The starting design is a 63-residue minibinder that lays three strands and a short helix against a largely nonpolar surface of dienelactone hydrolase from Actinomycetota. The complexes are computed models, and every binding outcome is a prediction drawn from them.

Target sequence: MASSILPACVSREFSCWATRKTSPVTVWLRALARQMHGECGGPGVGAVGMCFTGGFALAMMVDDVLLAPVLSQPSLPFALSKRHKRDLGISDEDLAQVKARCAAEPELRLLGLRFSNDRLSPPERFQHLKEELGDSFVAVEIDSSPGNEWGNRKAAHSVLTEDLKDEPGHPTKDALDQVLALFREKLLTN

Starting binder: MSKIKISVEPLESTEIDMGDGEKLYALTLKITIEVDGIKTDYTFILVIKASEGSPNLLELVKQ

The binder's third strand pairs with a target strand, I45 and V47 forming backbone hydrogen bonds to target V48 and G46. Binder F44 sits among target L29, T53, F56 and M60. Binder M18 and L24 rest on the target's C-terminal helix, while the binder's helix covers target L32 to C40. Each variant is made from the best design so far, called the template, and compared with it.

Swap in I31V and G53N, and the design ends up a stronger predicted binder. On the second strand, the smaller valine keeps target T53 but releases F56. Loop position 53, previously without a steady partner, now grazes target E39. These modest changes do not clearly explain the gain, and neither replacement can be credited alone. The variant becomes the template.

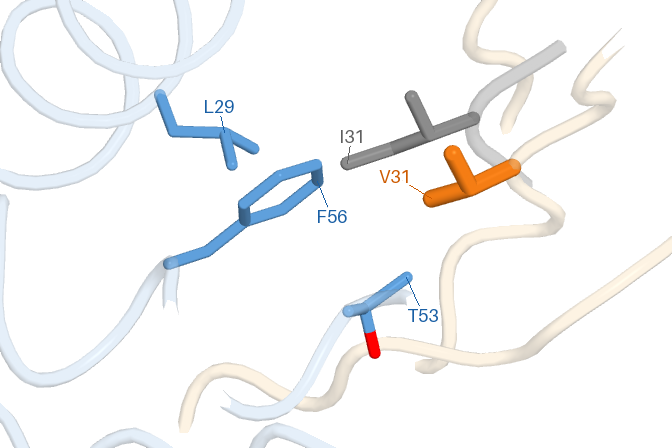
I31V beside target L29, T53 and F56, with the old side chain gray, the new one orange and target residues blue. Here and below, any dashes link polar atoms that lie close in one sampled model; the text follows the consensus of the predictions, so the two can differ.

When L24R and L60M are introduced, the modeled complex is far weaker, and both are dropped. Second-strand L24 lies against target F183, L187 and L188; arginine hydrogen-bonds to the L187 backbone but abandons F183. In the binder's helix, methionine retains target M36 and E39 but loses Q35. The binder shifts, plausibly because a charge suits the nonpolar patch around position 24 poorly.

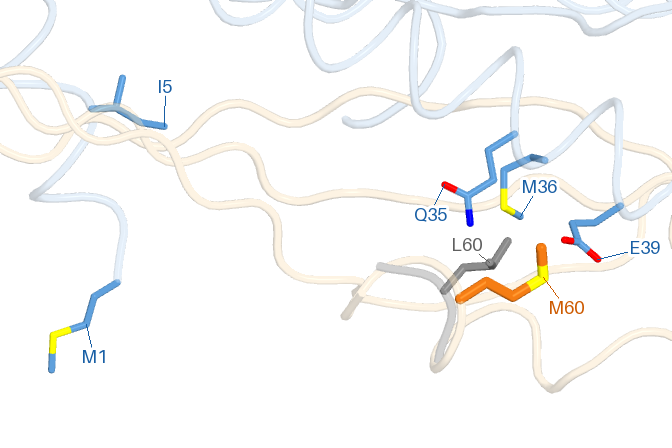
L60M with target Q35, M36 and E39.

The binder is changed by L46I, with no net effect on predicted binding, so the template stands. This third-strand side chain still meets target L32 and M36 and trades A47 for V45, suggesting that either isomer supplies enough hydrocarbon.

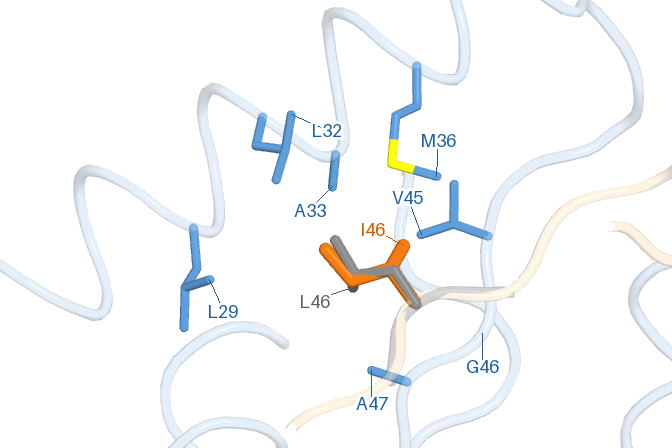
L46I among target L32, M36, V45 and A47.

Swap in I6K, V8M, K49F and V61L, and predicted binding ends up far weaker. On the first strand, lysine forms a salt bridge with target E13 but leaves W17 and V25 and approaches the like-charged R12. Binder M8 adds target L29, F49 extends beyond target L188 to G41, G42 and T189, and L61 loses target W28. The binder moves, and the added contacts apparently cannot offset lost packing and charge repulsion. None is kept.

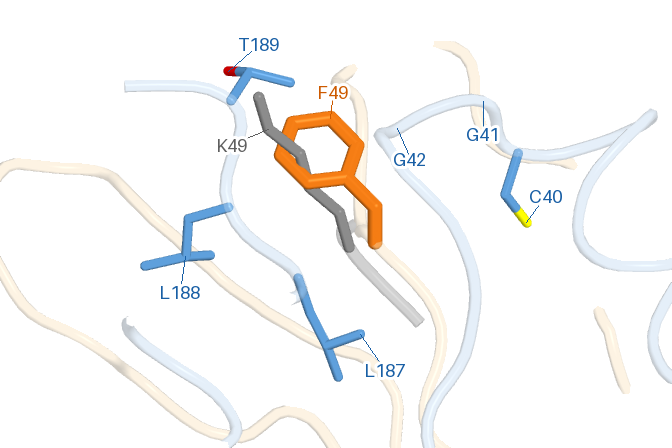
K49F near target G41, G42, L188 and T189.

When I6N, V8L, L24M and F44W are introduced, the computed complex is far weaker, and the set is discarded. Asparagine exchanges target E13, W17 and V25 for W28, while the other replacements keep their partners. Polarity at position 6 or crowding by the larger ring at 44 may explain why the binder settles differently.

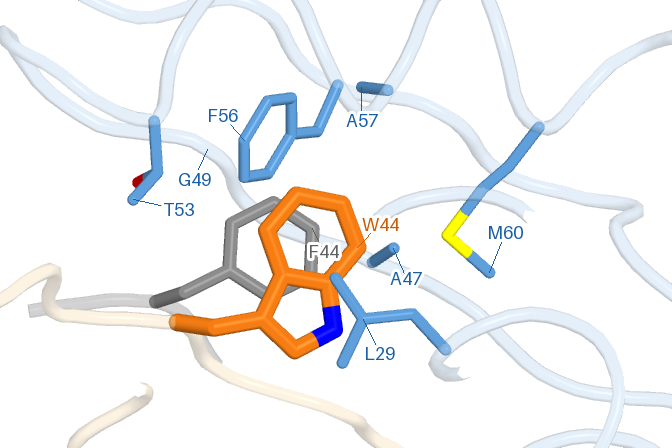
F44W among target L29, T53, F56 and M60.

The binder is changed by V47A, and predicted affinity stays about level. Alanine loses target L187 and the binder shifts, but contact with target F183 and the hydrogen bond to G46 survive. Backbone pairing may matter more here than side-chain bulk. The template keeps valine.

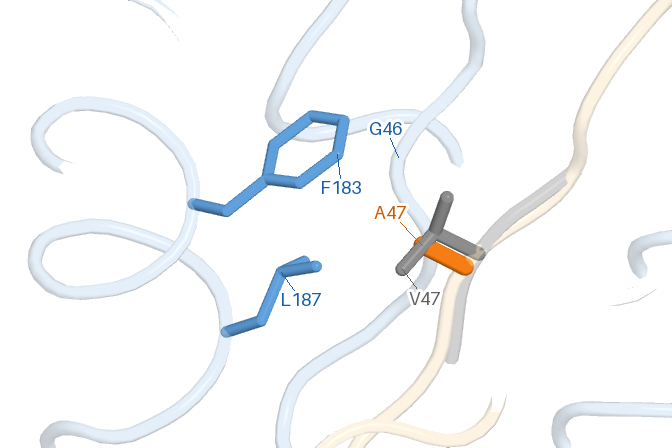
V47A beside target G46, F183 and L187.

Swap in I33L, D36N, I48V and L60R, and the result is a stronger predicted binder, which becomes the template. Arginine gives up leucine's contacts with target Q35 and M36 and forms a salt bridge with E39. Binder V48 loses target H37 but holds M36, C40 and V45; L33 stays on target F52, and position 36 still has no steady partner. The charge pair is a plausible contributor, though it is not tested alone.

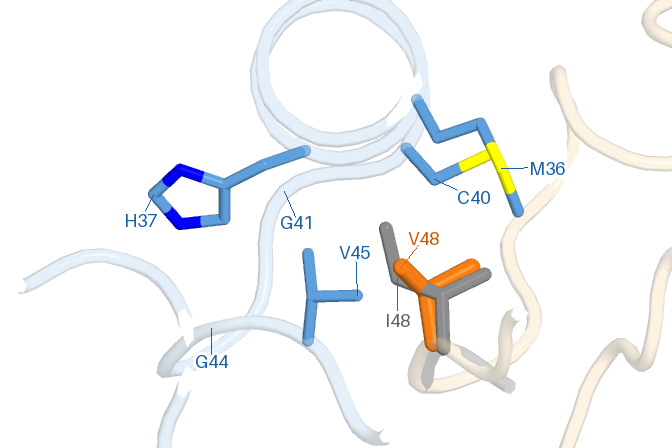
I48V with target M36, H37, C40 and V45.

When F44L is introduced, the modeled complex is about as tight as before, and phenylalanine stays. Leucine retains target L29, G49, T53 and F56 but no longer reaches A47, V48, A57 or M60. Partial filling of this pocket seems sufficient.

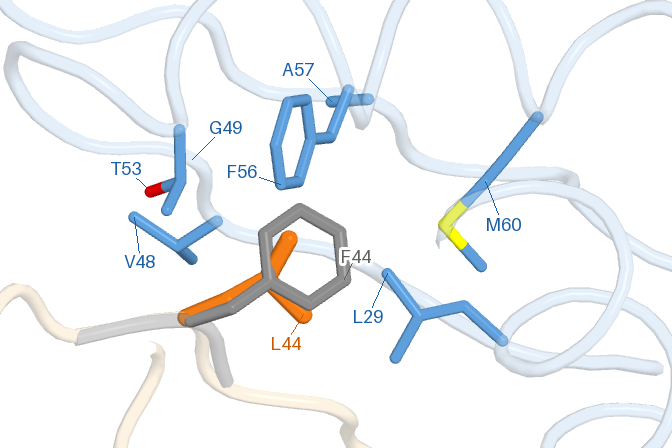
F44L among target L29, G49, T53, F56 and M60.

The binder is changed by L24F, L33W, Y42W and N53A, and what follows is a predicted impairment. Binder W33 spreads from target F52 onto F14, T53 and F56, while positions 24 and 42 keep their partners. Alanine removes a hydrogen bond that N53 makes to the target E39 backbone in this template, and binder M18 loses target L180 and L188. Those losses may outweigh the added aromatic surface. The template is unchanged.

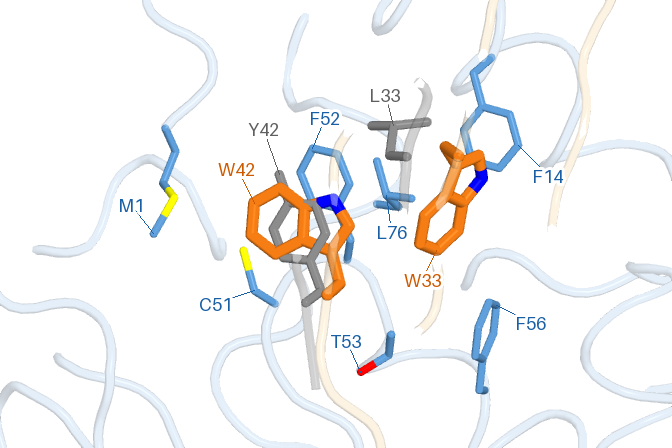
L33W and Y42W with target F14, C51, F52, T53 and F56.

Swap in L27M alone, and predicted binding ends up stronger. Both side chains meet target M36 from the second strand, and binder P10 now touches target W28. Flexible, unbranched methionine may let the sheet settle more closely, although the local contacts do not show why. The replacement is carried forward.

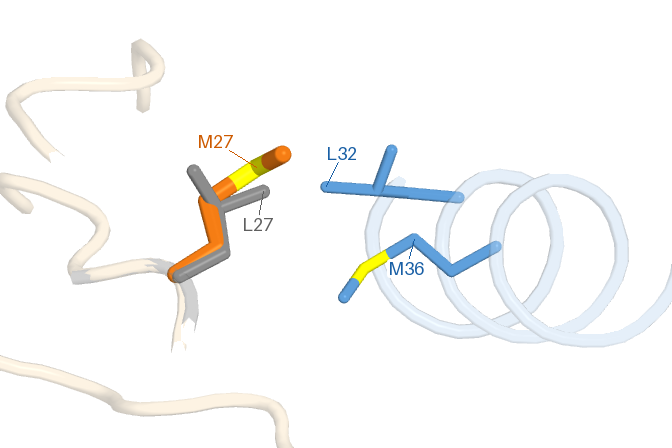
L27M beside target L32 and M36.

When L29W is introduced, the predicted complex is far weaker, so leucine remains. On the second strand it fits against target W28, L29 and L32. Tryptophan loses target L29, while binder I6, P10 and Y25 part from target F52, W28 and M36, respectively. The indole is probably too bulky for this seam between sheet and helix.

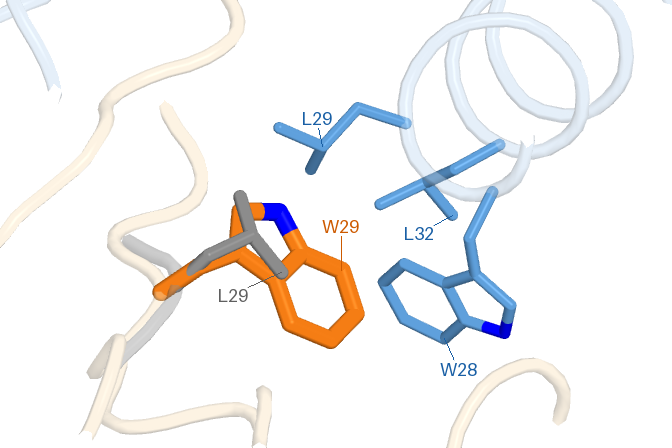
Binder L29W against target W28, L29 and L32.

The binder is changed by S2R, L24M, V31K and L57A, and predicted binding suffers severely. Valine 31 touches target F52, T53 and F56, whereas lysine finds no steady partner, and the binder shifts. Binder R2 loses a glancing contact with target W17, A57 leaves target M36, and M24 keeps leucine's partners. The cost of burying a charge at 31 is a likely cause. All are set aside.

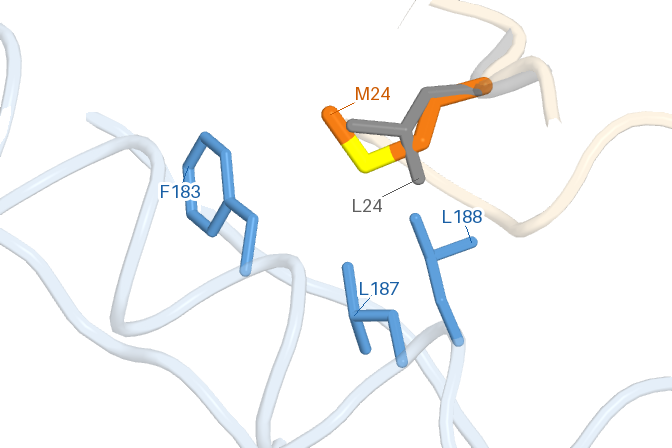
L24M with target F183, L187 and L188.

Swap in L24I, V31W, L33M and S51A, and the design ends up a far weaker predicted binder, leaving the template in place. Tryptophan reaches target V25, W28 and L29 but leaves F52, while methionine preserves F14 and F52. Isoleucine loses target F183 and L187, and alanine removes serine's hydrogen bond to the target C40 backbone. Both these losses and crowding at 31 could contribute.

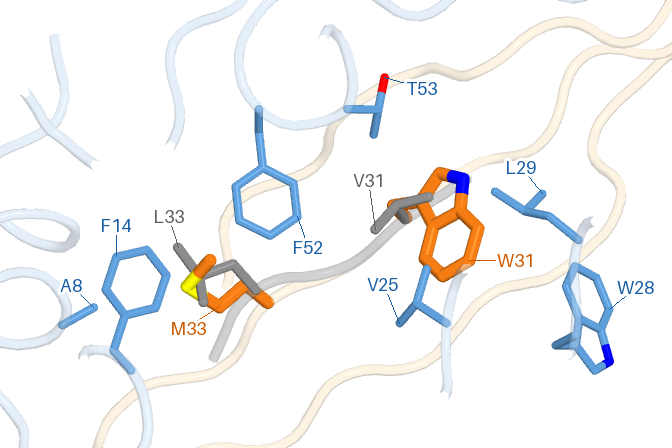
V31W and L33M among target F14, V25, W28, L29 and F52.

When S2E and V8I are introduced, computed affinity is essentially no different, and neither is adopted. Glutamate touches target V10 where serine brushes W17, and isoleucine adds target L29 to V25 and W28. Extra contact here brings no evident benefit.

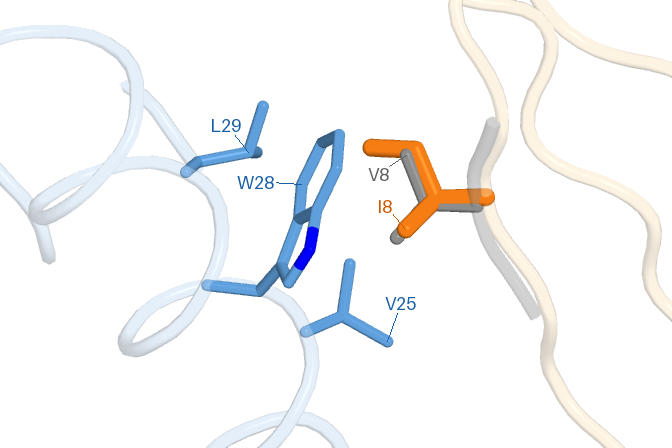
V8I beside target V25, W28 and L29.

The binder is changed by I6F, M18I, Y42F and V48S, and what follows is weaker predicted binding. Binder F6 keeps target V25 but loses K21, T22 and F52. Binder I18 releases target L180, S48 releases C40 and V45, and F42 trades target M1 for I5. Thinner packing across several sites probably explains the decline, and the variant is dropped.

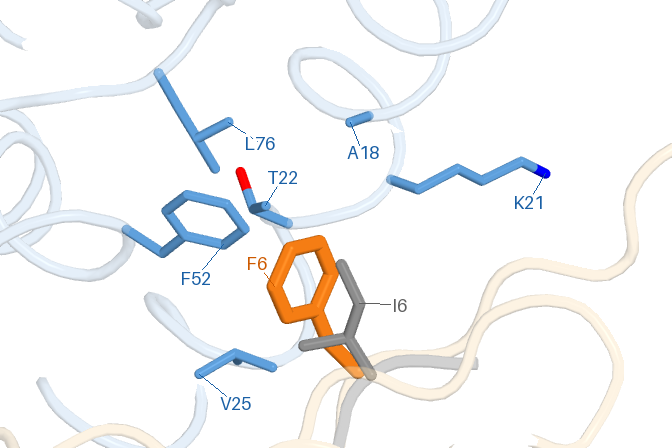
I6F with target K21, T22, V25 and F52.

The best design therefore carries L27M, I31V, I33L, D36N, I48V, G53N and L60R. It is predicted to bind far better than the start, with a confidently modeled interface.

Final binder: MSKIKISVEPLESTEIDMGDGEKLYAMTLKVTLEVNGIKTDYTFILVVKASENSPNLLERVKQ

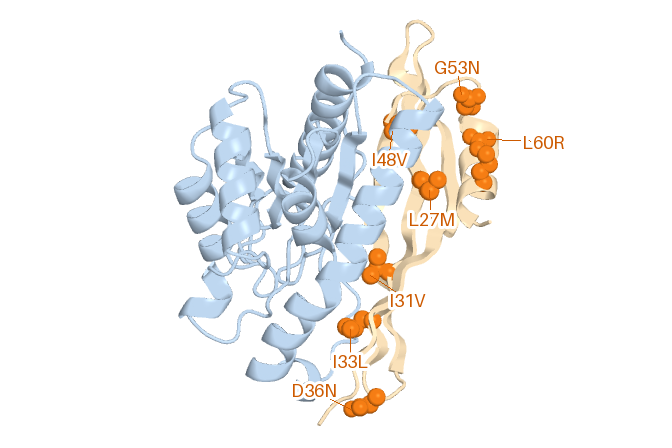
The final complex, with the target pale blue, the binder pale orange and side chains that differ from the start as orange spheres.

For this target, the predictions favor backbone pairing through binder positions 45 and 47, surrounded by nonpolar side chains of moderate size: isoleucine at 6, methionine at 18 and 27, leucine at 24, 29 and 33, and valine at 31 and 48. Position 44 accepts phenylalanine or leucine, 46 leucine or isoleucine, and 47 valine or alanine. Polar groups are favored around target E39 and C40, where binder S51 and N53 reach the backbone and R60 pairs with the glutamate. The predictions argue directly against tryptophan at 29. Less certainly, since those replacements come in groups, they also disfavor charge at 6, 24 or 31, tryptophan at 31 or 44, and loss of the hydrogen bonds at 51 and 53.